# Side-chain replacements in a minibinder against ribosomal protein bL9

A glutamate in a loop of the target, bacterial large ribosomal subunit protein bL9, stood out at this site, with four side chains of the starting minibinder gathered around it. The 93-residue binder laid its second and third helices across that loop and the neighboring target helices. All structures and effects on binding described here were computed, not measured.

Target sequence: MKVVLLETIDGLGVVGQEVKVKDGYARNYLVPKGLALLATDTNLKAFKDKIEAKKRQEAKNKEHAEQLAAKLNELTISFEAKSGQEGKLFGSITAANVFEALSEKGFEIDRKKIMLSEAIRHTGSHEVKIKLYPGVTANLKVEVTAAE

Starting binder, the first baseline: GLRRQIRRARRRALRIVLRIKDPLDRKRARKAVRIILRAVRRHVRRARRRGGAERAEQILFTTIEDYVPVFLPKKIANALKRAFRRLIRRALQ

Predicted complex (target, then binder):
Amino acid sequence: MKVVLLETIDGLGVVGQEVKVKDGYARNYLVPKGLALLATDTNLKAFKDKIEAKKRQEAKNKEHAEQLAAKLNELTISFEAKSGQEGKLFGSITAANVFEALSEKGFEIDRKKIMLSEAIRHTGSHEVKIKLYPGVTANLKVEVTAAE
Amino acid sequence: GLRRQIRRARRRALRIVLRIKDPLDRKRARKAVRIILRAVRRHVRRARRRGGAERAEQILFTTIEDYVPVFLPKKIANALKRAFRRLIRRALQ
């Protein structure tokens, strides 16, 4: 069954895209939830303005995310932490710590968007990816220095 | 206290958002209001406990500039920014 998406859905497609899905998924989830329309000529004509409005909103959201990414790509966040032998930290730097440091710089980024699968446990330079929007990822520089 | 100040500022900000004609632009602006007010609550609470009101103000003014959508009409964007700055200054006194 072909549907046109009314929202961008990871793993399925972007707003305004026609995608082919299983009939049950379309009928029991996508269409009732307002996430998609059946891709008939009647629906495409009847809902053209709604689809284009959703596309404009997605473009605006993506543009904002790209502007934030550009700023984050130029940013370095520094942590001072106690370390032992060979630069191993007594504790660790977590996504929560990165969130707070970014908030101190005026960035309000959901912790779930900070892609730090393993906490940072060593001094040195680290790169942390931030997923700001579908298709928009920033690379944040994180410097960890020893506090004595 | 701060909860009441934020509630009043939220009502004021949402009245400004209603002036936006496009419903999807309004939705985006409401999201920005929520993001900014959460930041205000966090940084003001910290400043009230530990001091640093001047730093908190600077951080929050930066947040306003980063999160008030640039596609809004200039009058509406400026009204939102004024409402948030007023909240921040009052809350940090």

Variant 1. R28E was predicted to strengthen binding. On binder helix 2, Arg28 had hydrogen-bonded to the target's Asn61 and His64. Glu28 kept a bond to Asn61 and packed against it, while His64 lost both that arginine bond and its contact with binder Tyr67. An acid may have suited this lysine-rich target helix better than another positive charge. R28E was carried forward.

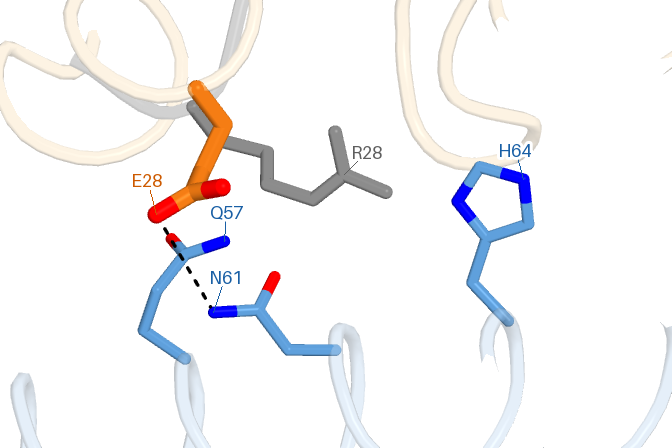
R28E beside target Gln57, Asn61 and His64, with the old side chain in gray, the new one in orange and target residues in blue. Only one of the repeated predictions is pictured each time, with dashes for its possible hydrogen bonds; a bond that most other predictions lack is treated as absent in the text.

Variant 2. E28S was expected to reduce affinity sharply. Glu28 had both bonded to and rested against target Asn61, whereas with serine the binder could not be placed reliably. Serine was plausibly too short to span the gap.

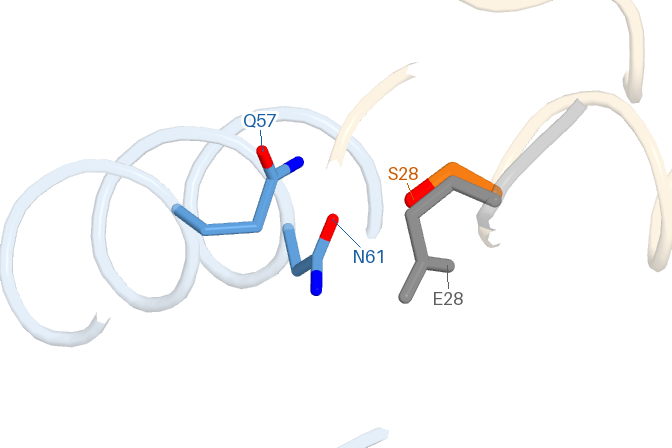
E28S, overlaid on the baseline pose, with target Gln57 and Asn61.

Variant 3. L24R gave a better predicted binder. Leu24, on helix 2, had lain against target Ala53, Lys54 and Gln57, and arginine retained only Ala53 and Gln57. The contacts did not explain the gain, although a long polar side chain may have suited this largely polar patch better than leucine. Arg24 joined Glu28 in the baseline.

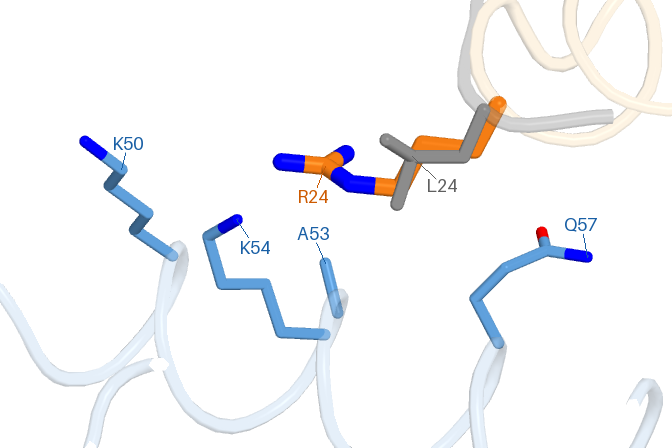
L24R with target Lys50, Ala53, Lys54 and Gln57.

Variant 4. H43S was predicted to weaken binding greatly. His43, on helix 2, had hydrogen-bonded to both the backbone and side chain of target Ser103 and packed against Ser103 and Glu104. Serine made no lasting contact. Binder Arg42 also lost its bond to Ser103, and Arg46 and Arg55 their salt bridges to Glu104, suggesting that the ring had steadied a wider polar network.

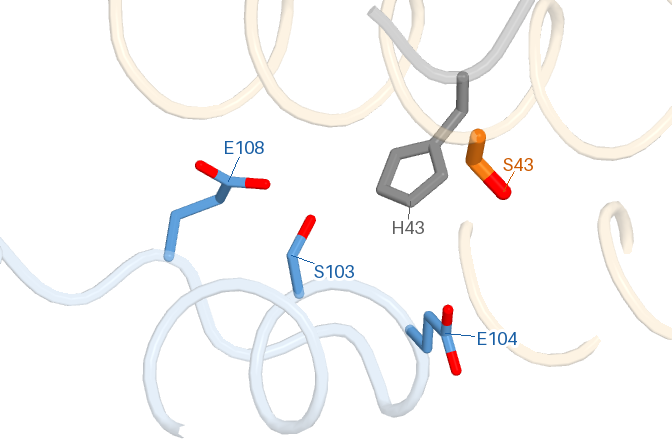
H43S with target Ser103, Glu104 and Glu108.

Variant 5. T62W made a far poorer predicted binder. Thr62, on helix 3, had sat against Gly106 in the target loop, and the tryptophan variant had no dependable binding mode. Glycine lets a helix approach closely, which probably left no room for an indole.

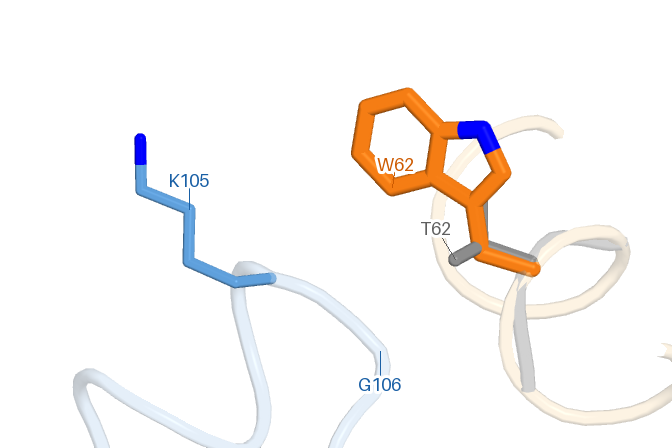
T62W, overlaid on the baseline pose, with target Lys105 and Gly106.

Variant 6. E28L was expected to reduce affinity severely. Leucine could not reproduce the glutamate's hydrogen bond to target Asn61, and no well-defined complex emerged. Offering more bulk than serine was apparently of little use without a suitable polar tip.

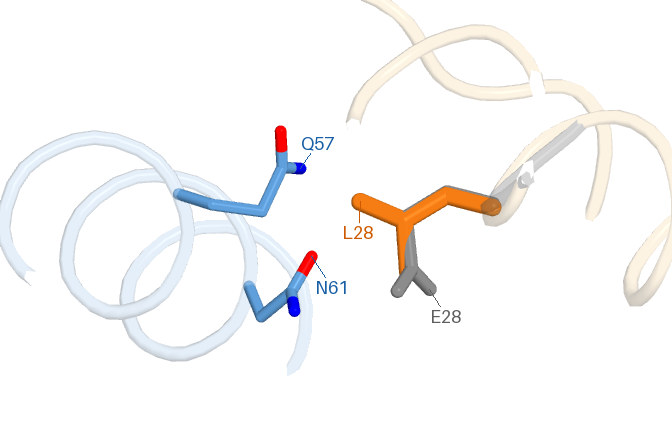
E28L, overlaid on the baseline pose, with target Gln57 and Asn61.

Variant 7. F71Y was predicted to weaken binding markedly. Phe71, in a binder loop, had leaned on target Lys60. Tyrosine kept that contact and added hydrogen bonds to Gln57 and Asn61, but binder Thr63 and Tyr67 lost their packing against target Gly106 and Phe107, respectively. Accommodating the hydroxyl may have shifted helix 3 on the target loop, costing more than the new bonds returned.

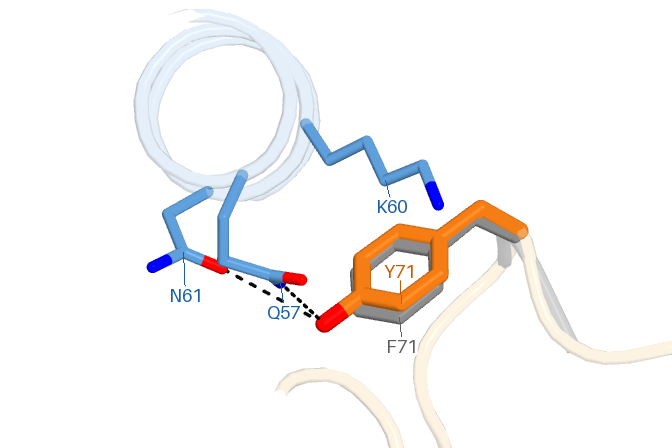
F71Y with target Gln57, Lys60 and Asn61.

Variant 8. E28Q was a much poorer predicted binder. Glutamine has nearly the shape of glutamate and could in principle have bonded to target Asn61, yet the binder's placement became uncertain. This pointed to a role for the negative charge. Charge was probably not the whole story, since arginine, which reached both Asn61 and His64, had supported a defined complex.

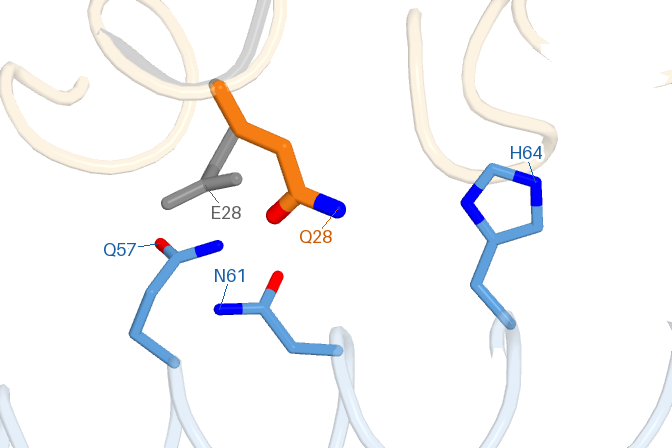
E28Q, overlaid on the baseline pose, with target Gln57, Asn61 and His64.

Variant 9. T63L was expected to reduce affinity by a wide margin. Thr63, on helix 3, had packed against target Gly106 and hydrogen-bonded to its backbone. With leucine there was no convincing docked arrangement. The added bulk, the missing hydroxyl or both could have been responsible.

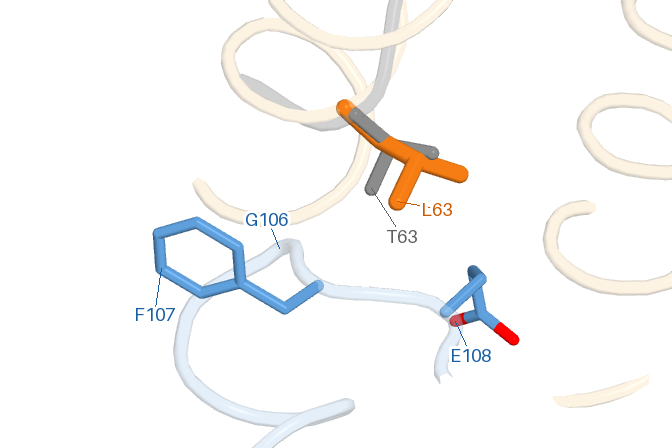
T63L, overlaid on the baseline pose, with target Gly106, Phe107 and Glu108.

Variant 10. D66N was expected to enhance affinity. Asp66, on helix 3, had bonded through its backbone to target His64, packed against Leu68 and formed a salt bridge with Lys71. Asparagine preserved the first two contacts, held Lys71 by a hydrogen bond, touched Phe107 and bonded to the Gly106 backbone, while binder Thr63 gave up its own bond there. An amide can both donate and accept hydrogen bonds, which likely let it link the target's helix and loop. Asn66 entered the baseline alongside Arg24 and Glu28.

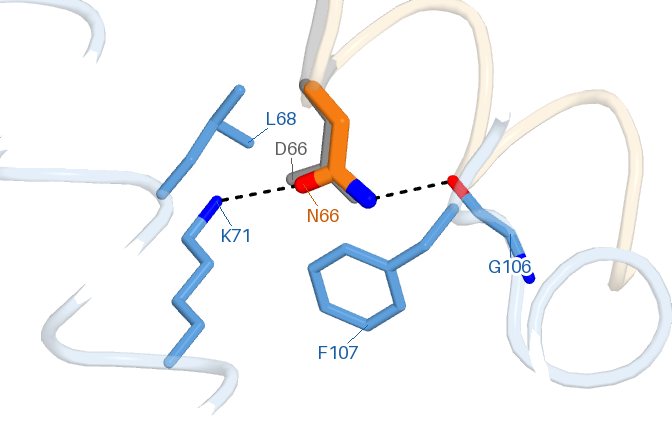
D66N with target Leu68, Lys71, Gly106 and Phe107.

Variant 11. R46E left predicted binding about the same. Arg46, on helix 2, had formed a salt bridge with target Glu104, and glutamate found no stable partner. The bridge seemed dispensable, perhaps because binder Arg55 also paired with Glu104. The baseline kept Arg46.

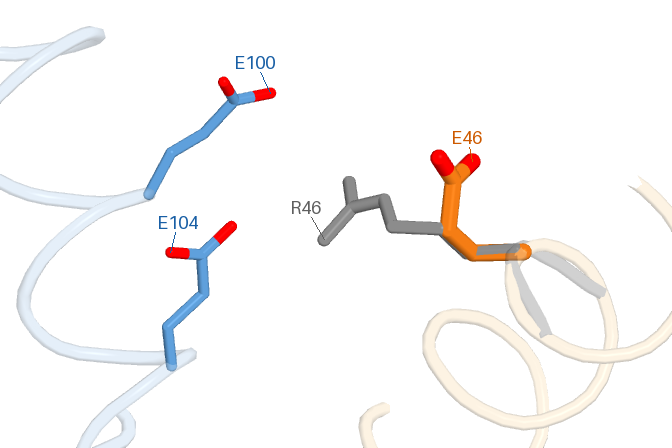
R46E with target Glu100 and Glu104.

Variant 12. H43Y was a comparable predicted binder. Tyrosine reproduced the histidine's hydrogen bonds and packing at target Ser103 and bonded to the backbone of Glu104 instead of packing against that residue. Meanwhile, binder Arg42 came away from target Phe99, and Thr63 from Gly106. Unlike serine, a second polar ring apparently had the reach to do the same job. His43 stayed.

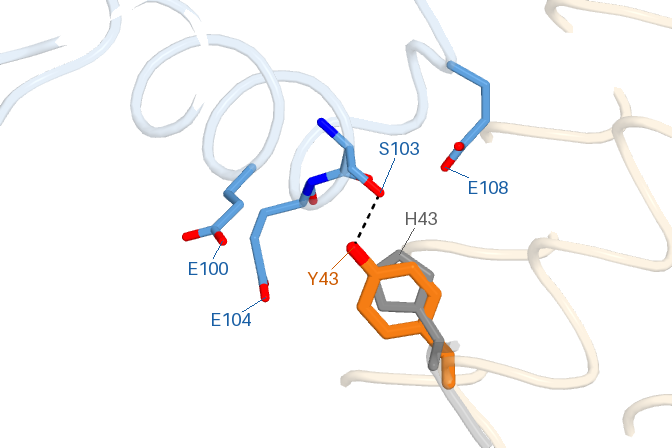
H43Y with target Glu100, Ser103, Glu104 and Glu108.

Variant 13. I35R had little effect on expected affinity. Ile35, on helix 2, had rested against target Glu108; arginine did likewise and added a hydrogen bond to its backbone. The cost of ordering a flexible side chain may have canceled that gain, and the replacement was not kept.

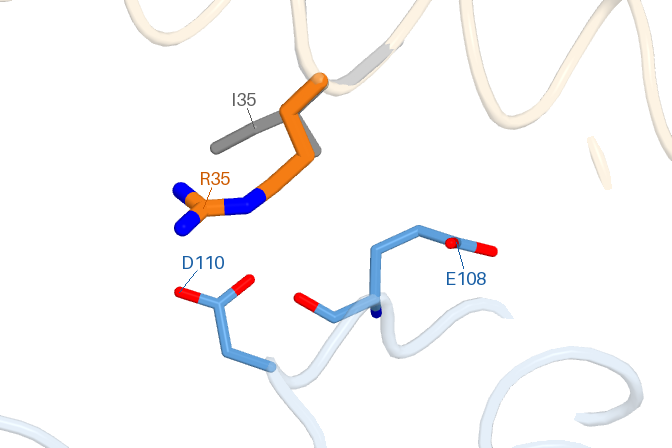
I35R with target Glu108 and Asp110.

Variant 14. A39S was predicted to leave binding essentially unchanged. Like Ala39 on helix 2, serine packed against target Glu108, and it also formed a hydrogen bond to it. That bond perhaps only repaid the ones lost to water. Alanine remained in the baseline.

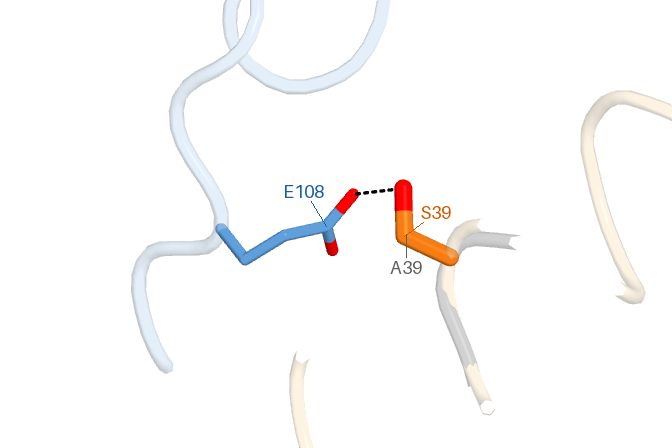
A39S with target Glu108.

Variant 15. R24E made no appreciable difference to predicted affinity. Arginine had touched target Ala53 and Gln57, whereas glutamate packed against Lys54 and Gln57 and formed a salt bridge with Lys54. Binder Lys27 now lay close to that same lysine, a repulsion that may have offset the bridge. Either charge seemed acceptable here, and Arg24 was retained.

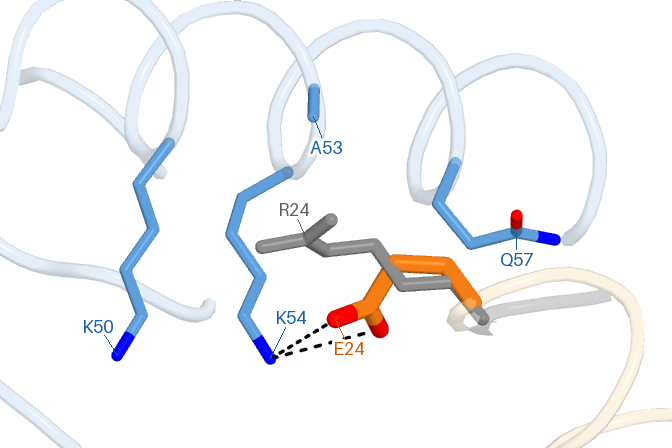
R24E with target Lys50, Ala53, Lys54 and Gln57.

Variant 16. A39L was predicted to weaken binding. Leucine still touched target Glu108, and binder Arg38 gained a salt bridge to that residue. However, binder Arg42, His43 and Thr63 lost their packing against target Phe99, Glu104 and Gly106, respectively. Where alanine and serine had fitted, leucine probably wedged the surfaces apart.

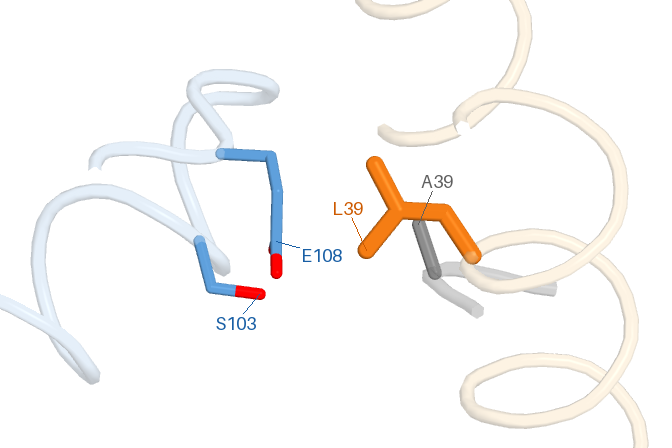
A39L with target Ser103 and Glu108.

Variant 17. N66Y yielded a far poorer predicted binder. Asn66 had contacted target His64, Leu68 and Lys71 on one side and Gly106 and Phe107 on the other. With tyrosine, the complex could not be modelled with any certainty. The ring was presumably too large for a junction that had accepted aspartate and asparagine.

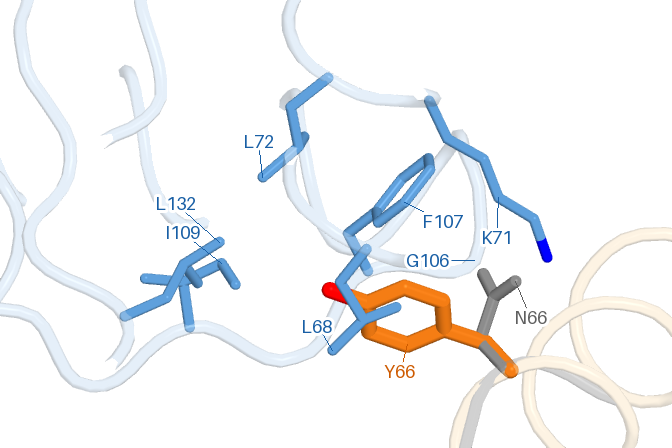
N66Y, overlaid on the baseline pose, with target Leu68, Lys71, Gly106, Phe107 and nearby residues.

The best design of the series combined L24R, R28E and D66N. It was a far better predicted binder than the start, and its interface was modelled with confidence.

Final binder: GLRRQIRRARRRALRIVLRIKDPRDRKEARKAVRIILRAVRRHVRRARRRGGAERAEQILFTTIENYVPVFLPKKIANALKRAFRRLIRRALQ

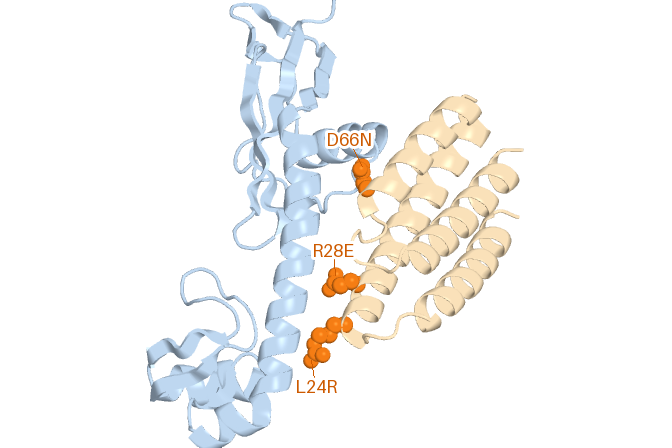
The whole final complex, with the target in pale blue, the binder in pale orange and side chains that differ from the start as orange spheres.

Along the target helix bearing Lys60 and Asn61, the predictions favored glutamate at binder position 28, ahead of arginine and far ahead of serine, leucine or glutamine. They preferred phenylalanine to tyrosine at 71, and a long charged side chain of either sign at 24. Where binder helix 3 met the target's Gly106 loop, they favored compact polar residues: threonine at 62 and 63, and asparagine at 66 to connect that loop with target Lys71.

Around target Ser103 and Glu108, the predictions favored a hydrogen-bonding ring, histidine or tyrosine, at binder position 43 and a small residue, alanine or serine, at 39. Positions 35 and 46 each tolerated the one replacement tried. The main things to avoid were added bulk at 39, 62, 63 and 66, a short side chain at 43, and extra polar contacts that came at the expense of close packing against the target loop.